# Fitting a minibinder to the helices of a DUF4148 protein

How does a small protein grip a surface made largely of arginine, lysine, glutamine and asparagine? These side chains are flexible and comfortable in water, so a partner has to repay the cost of stripping that water away. This is the problem posed by a mostly helical site on the target, a DUF4148 domain-containing protein.

Target sequence: MKTSLIAAAALALVTSAAMAQTPAAPAAPVTAQSTVQRDVNQQQRIENGLQSGKITTREAGLLERDEAKVDKLQAKDLKDGKLSAGERRELRAAQNQASRDIKTAENNGVNGNPLSASSQRMQADVQRNVNQEKRIENGLQTGALTKREAGRLEAGQAHVDRTEARAAADGHVSAGEQKHVQRAENQQSARIHRAKTHGTTAG

Starting binder: MSVEYSASEKREYIKHAESIYNIFRRHGIEGDAVDGLRATIERLKSADLSKPIRIPDDELIEAYRLQNAAEALMDKPP

Structure prediction before any mutation:
Amino acid sequence: MKTSLIAAAALALVTSAAMAQTPAAPAAPVTAQSTVQRDVNQQQRIENGLQSGKITTREAGLLERDEAKVDKLQAKDLKDGKLSAGERRELRAAQNQASRDIKTAENNGVNGNPLSASSQRMQADVQRNVNQEKRIENGLQTGALTKREAGRLEAGQAHVDRTEARAAADGHVSAGEQKHVQRAENQQSARIHRAKTHGTTAG
Amino acid sequence: MSVEYSASEKREYIKHAESIYNIFRRHGIEGDAVDGLRATIERLKSADLSKPIRIPDDELIEAYRLQNAAEALMDKPP
């Protein structure tokens, strides 16, 4: 059952207030699923920044380089389907660095134009990143994906993120570069679907 | 204000657009944007598939939005 937007907003408010009023909790366990949840959240912050203009197209490209590094590390660390204590520490550090860089871009007073063709292309690309990471997270949550499969899919996310970073490097996403990014996204979307259905469409 | 798609890129685009349209159809999603996607698919399929075509930028931006919406549904039951 899907919650309504009003119900979701009410739950978010209650959750936020409860977290704001509790003592500092110990760090939540780092699991395959929780690292993908952070990927979702960080890609959402980049998308929100592009939509508001707080993050420029060029800055989004730099931030996607950070995201690609996180995704590549997830792929390496989940190769055997487990995260060691050392691997959990390195993933936490990489995601913390990406989070700090997003915050800096949001707050440095350099604004983009969210209505420009380049920004709209980049917004669409980053929204697809959010959707793909959500699909991977859901697969881990439901058991449709093993941790090893999620690691392989994160290698694909790293490739997409690098492609987006290159496309946005000069602050402009050309039509030709957008075709290239979208092809990479289409291929990754298909990989996620096949893995979640294990190569069938019987669902 | 338009993007050239080679014959092979056009055929790939058509296949992808059809998969997106089928996701909306399976979920019973209707509307002007979905109708527009169907119309674009039929237009591209009726043209000479051996020749390139140009697709307006605003059509591509709208197609990206539809693609994102369809992917949010893709793994969900109807």

All structures and binding outcomes here are computed, not measured. Each design is made from the running best and compared with it. The binder has 78 residues, so any higher number belongs to the target.

## The charged contacts and the first strand

What happens with E12K/E71V, in the binder's first and third helices? The design ranks far worse, and the start remains the running best. E12 formed a salt bridge with target R183, while E71 paired with R128 and hydrogen-bonded to Q132 and S189. The variant cannot be placed reliably, but reversing one charge and removing another probably suits this basic surface poorly.

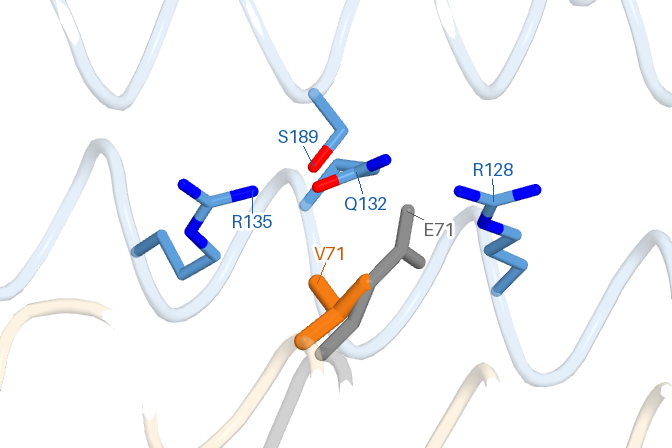
E71V with target R128, Q132, R135 and S189, showing the old side chain in gray, the new in orange and target residues in blue. The close-ups each come from a single predicted structure, whose polar contacts are dashed; the text follows the consensus of the predictions, so the two can differ.

How does V3Y/E9D/Q67L fare? It is strongly disfavored by the calculation, which finds no dependable binding arrangement. V3, on the first strand, rested against target A175 and K179, E9 paired with K179, and Q67 hydrogen-bonded to R128. Tyrosine's bulk, aspartate's shorter reach and leucine's lack of a polar group could each contribute.

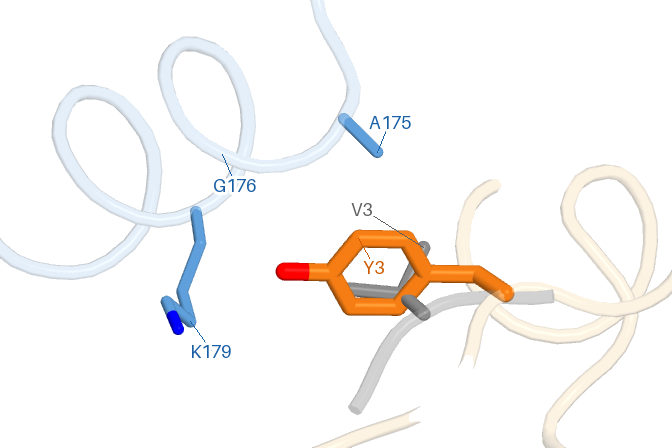
V3Y beside target A175, G176 and K179.

What about Y5G/M74L, near opposite ends of the binder? The modelled interface deteriorates, so neither is kept. Y5 lay against target K179, whereas glycine only grazes A175. Leucine just brushes R135 and H193, where methionine packed. The binder shifts and I61 meets Q120, but V3 and E4 lose their contacts, suggesting that the ring at position 5 steadies the strand.

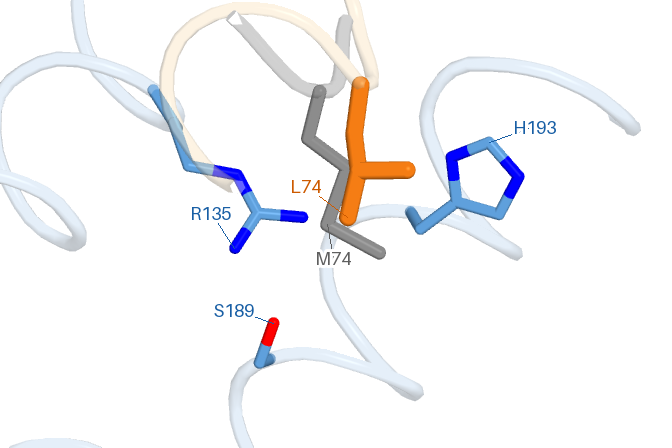
M74L with target R135, S189 and H193.

## Along the third helix and beside it

What does A69N/A72M/M74I do at the end of the third helix? It is predicted to improve binding and becomes the running best. A72 had no lasting contact, but methionine reaches target N131, K134 and R135, plausibly using the hydrocarbon stems of the two basic residues. I74 retains the packing against R135 and H193, N69 stays unengaged, and E71 gains a salt bridge to R135. The three substitutions share the credit.

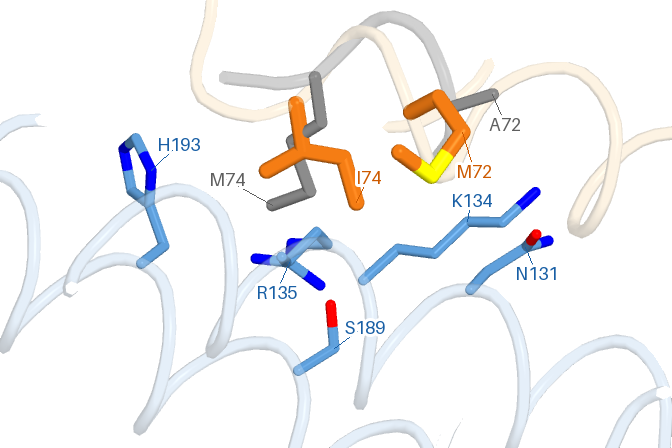
M74I and A72M among target N131, K134, R135, S189 and H193.

Does L60E/E62A, earlier in that helix, make a difference? This design is expected to be a much weaker binder and is dropped. Neither original residue touched the target consistently, and the variant has no trustworthy placement, so contacts do not explain the result.

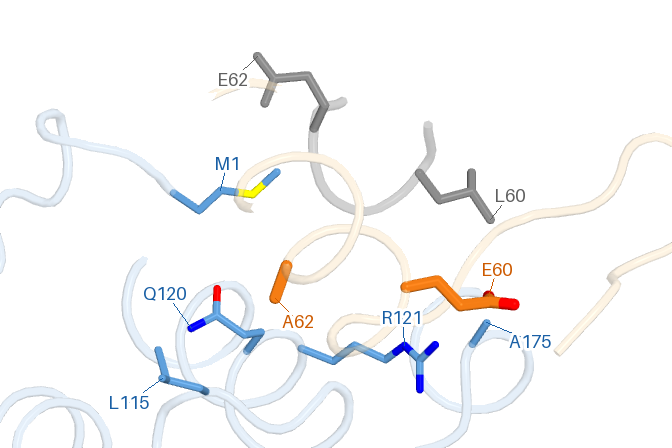
L60E/E62A overlaid on the earlier pose, with target M1, L115, Q120, R121 and A175.

How does Y5F/H16Q/L60E compare? It ranks far worse, with no convincing complex. Y5 packed against target K179, and H16, in the first helix, hydrogen-bonded to N186. Their replacements could in principle do the same jobs. Suspicion falls on L60E, shared with the previous design, although it is not tested alone.

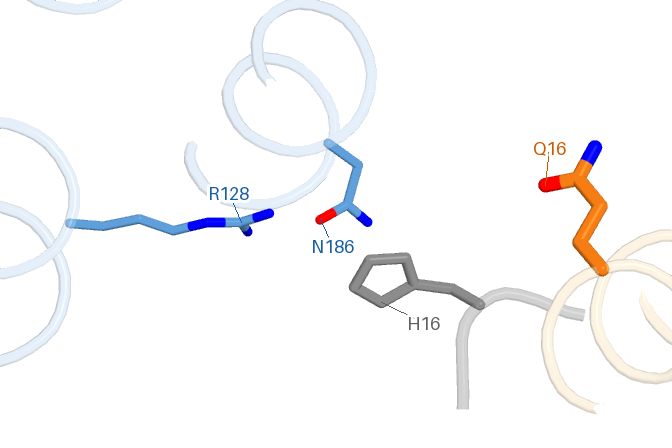
H16Q overlaid on the earlier pose, near target R128 and N186.

What comes of pairing Y5F/E62A? The modelled interface improves, and both are carried forward. Phenylalanine lies against target K179 as tyrosine did, so the hydroxyl seems dispensable, while position 62 still has no regular partner. Elsewhere, I61 settles against R121, R65 hydrogen-bonds to Q120 and E71 packs against Q132. This strengthens the inference that L60E hurt the two preceding designs.

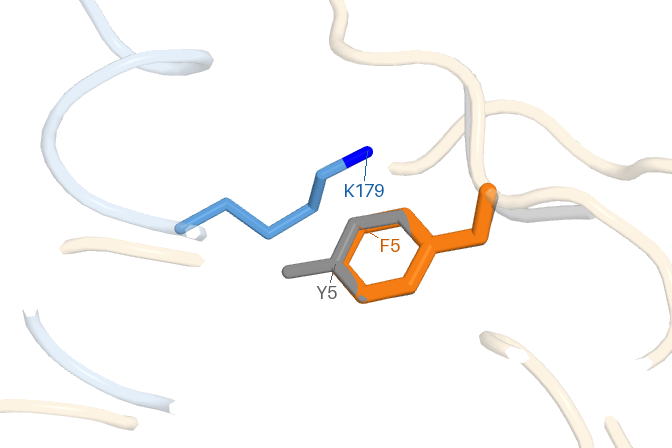
Y5F next to target K179.

## The flanks of the interface

What follows from F5D/I74N/D75T, which alters both flanks? Binding is predicted to be greatly impaired, and the design is set aside. D75, in the loop after the third helix, paired with target R135 and K196 and hydrogen-bonded to H193. Threonine merely skims R135, and N74 gives up isoleucine's packing. D5 does form a salt bridge with K179, but the binder moves and loses contacts made by V3, E4 and E12.

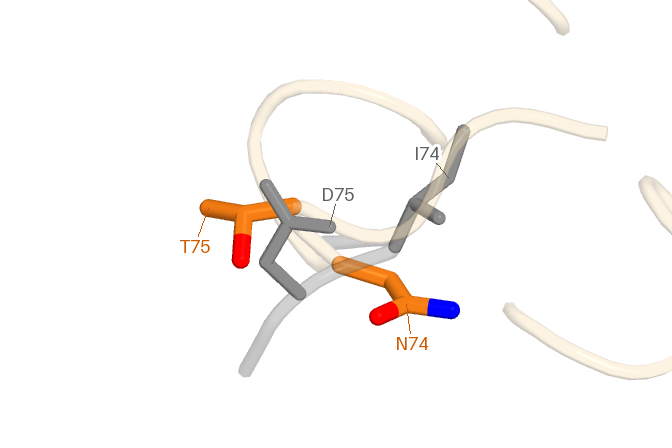
D75T and I74N, with the old binder overlaid on the new pose and no target residue near enough to draw.

What if two side chains are shortened, as in E12A/M72A? The calculation disfavors the pair. The salt bridge to target R183 disappears, and A72 only brushes N131 where methionine also covered K134 and R135. Alanine probably lacks the reach for either job, though the two costs cannot be separated.

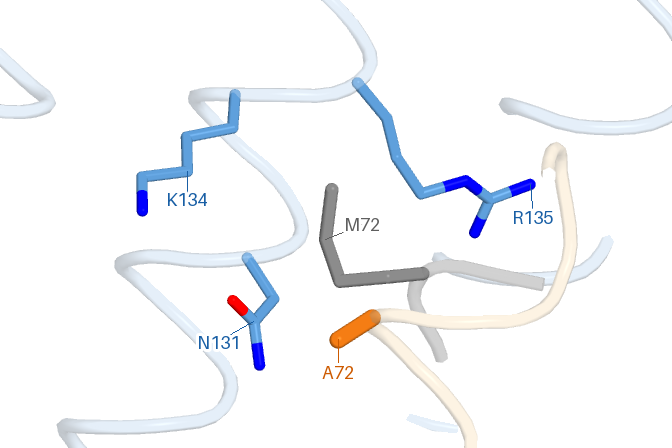
M72A facing target N131, K134 and R135.

Where does F5Q/I61T rank? Far worse than the running best. F5 and I61 rested on target K179 and R121 respectively, and no reliable structure shows what replaces these contacts. More polar side chains may be poorer partners for the carbon stems of lysine and arginine.

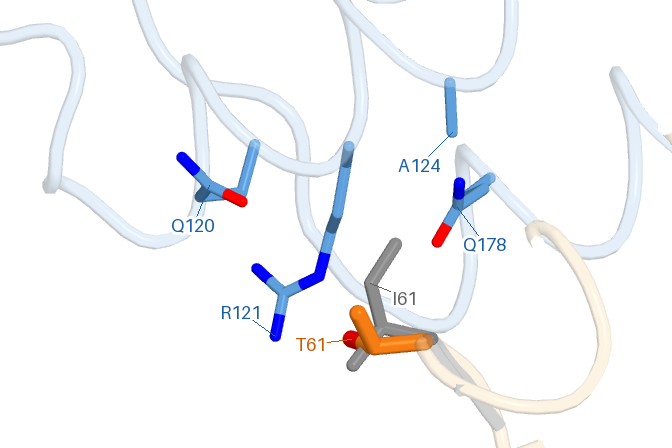
I61T overlaid on the earlier pose, among target Q120, R121, A124 and Q178.

How does the interface respond to F5E/Y64H? In the model it deteriorates. Y64, in the third helix, packed against target Q178 and Q182. Histidine instead touches A124, D125 and Q182 and hydrogen-bonds to Q182 and E185, while E5 pairs with K179. Yet the binder shifts, shedding the same V3, E4 and E12 contacts as in the design containing F5D. The new polar bonds apparently do not compensate.

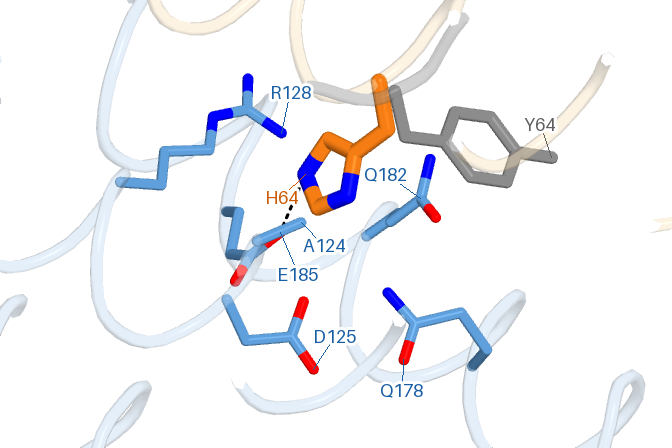
Y64H with target A124, D125, R128, Q178, Q182 and E185, the old binder overlaid on the new pose.

What happens when M72A/I74M restores two starting residues? A weaker binder is expected, so M72 and I74 stay. Methionine at 74 still lies against target R135 and H193, but A72 loses hold of N131, K134 and R135. Together with the other designs that vary position 72, this suggests that its long side chain matters.

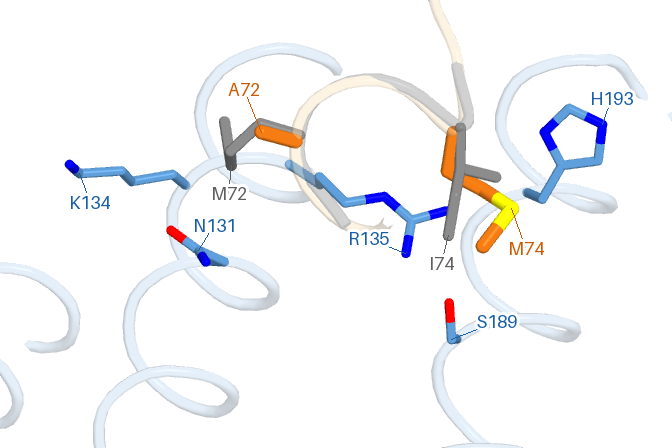
I74M and M72A beside target N131, K134, R135, S189 and H193.

## Around the target's arginines

What is the effect of E9F/E71G/I74A? The design is heavily disfavored by the calculation and has no credible placement. It removes E9's salt bridge to target K179, I74's packing, and E71's network with R128, N131, Q132, R135 and S189. Glycine may also loosen the helix, so several causes are possible.

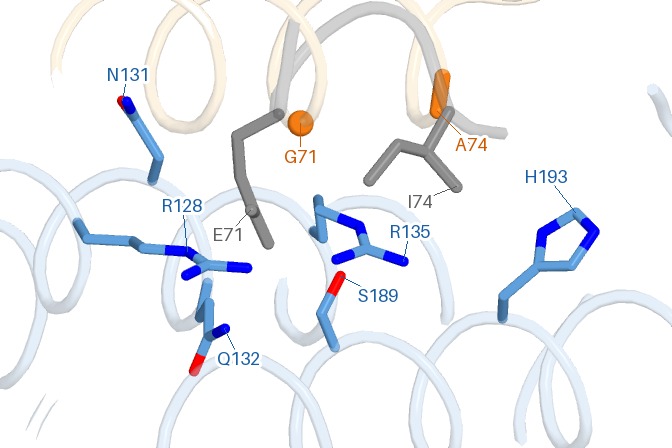
E71G and I74A overlaid on the earlier pose, with target R128, N131, Q132, R135, S189 and H193.

How does F5L/D57K/Y64H turn out? It ranks far worse, and its bound arrangement is uncertain. D57, early in the third helix, paired with target R121, which lysine would probably repel. The rings that rested on K179 and on Q178 and Q182 change too, so the charge reversal cannot take all the blame.

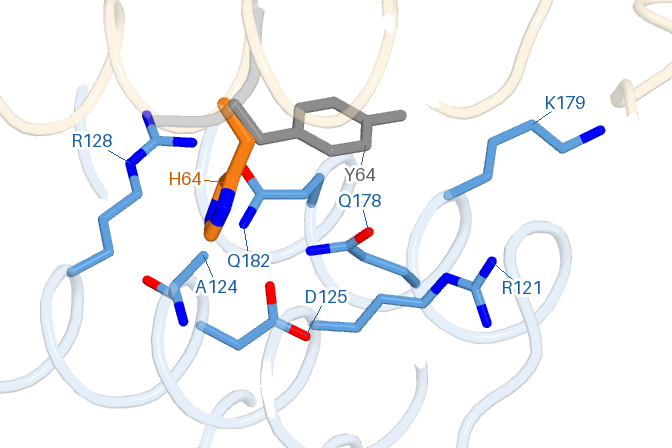
Y64H overlaid on the earlier pose, with target R121, A124, D125, R128, Q178, K179 and Q182.

What does H16Q/D57E bring? The calculation favors it, making it the running best. Q16 keeps histidine's hydrogen bond and packing with target N186. E57 preserves the salt bridge to R121 and, being one carbon longer, also reaches A175. That added contact may explain the gain, but neither substitution is isolated.

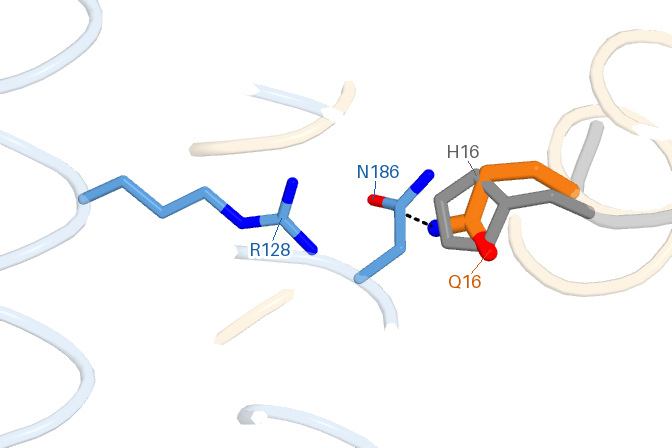
H16Q with target R128 and N186.

And S2T/A39E/L60E, spread over the strand and the second and third helices? Predicted binding is about the same, so the running best stands. Position 2 remains unengaged, E39 now grazes the target's K2, and E60 gains a salt bridge to R121. The binder shifts, bringing I61 against A117 and Q120 but taking E57 off A175. L60E is tolerated here, so its effect seems to depend on the surrounding sequence.

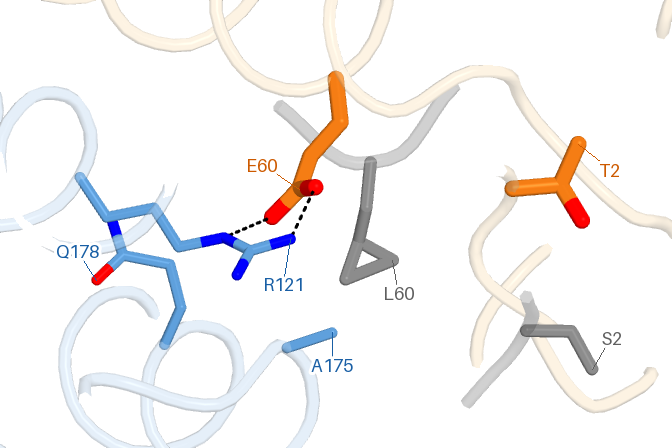
L60E and S2T with target R121, A175 and Q178.

## The whole interface

The best design overall is Y5F/H16Q/D57E/E62A/A69N/A72M/M74I. It ranks far better than the start, and its interface is predicted with confidence.

Final binder: MSVEFSASEKREYIKQAESIYNIFRRHGIEGDAVDGLRATIERLKSADLSKPIRIPEDELIAAYRLQNNAEMLIDKPP

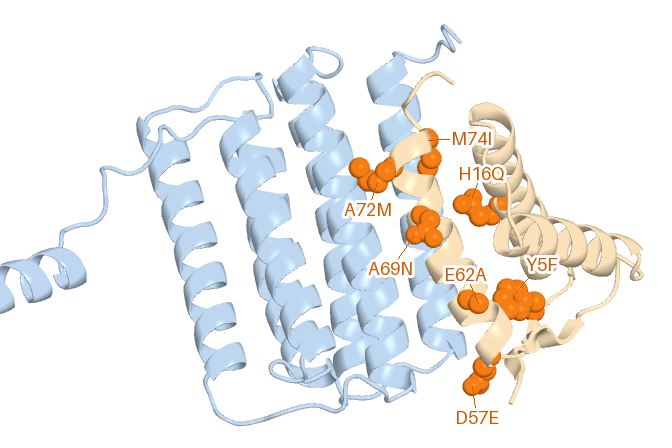
The final complex, with the target pale blue, the binder pale orange and side chains that differ from the start as orange spheres.

What does this target want from a binder? The predictions favor acids facing its basic residues: E9 at K179, E12 at R183, E57 at R121, E71 at R128 and R135, and D75 at R135 and K196. Neutral polar residues add hydrogen bonds, including Q16 to N186 and Q67 to Q182.

They also favor packing alongside those charges: aromatic rings at binder positions 5 and 64, isoleucine at 61 and 74, and a long methionine at 72. Because the substitutions come in groups, these individual preferences are inferences. The calculations argue against removing or reversing the interface acids, trimming the packing residues, or exchanging them for polar ones, even where the exchange creates a new salt bridge.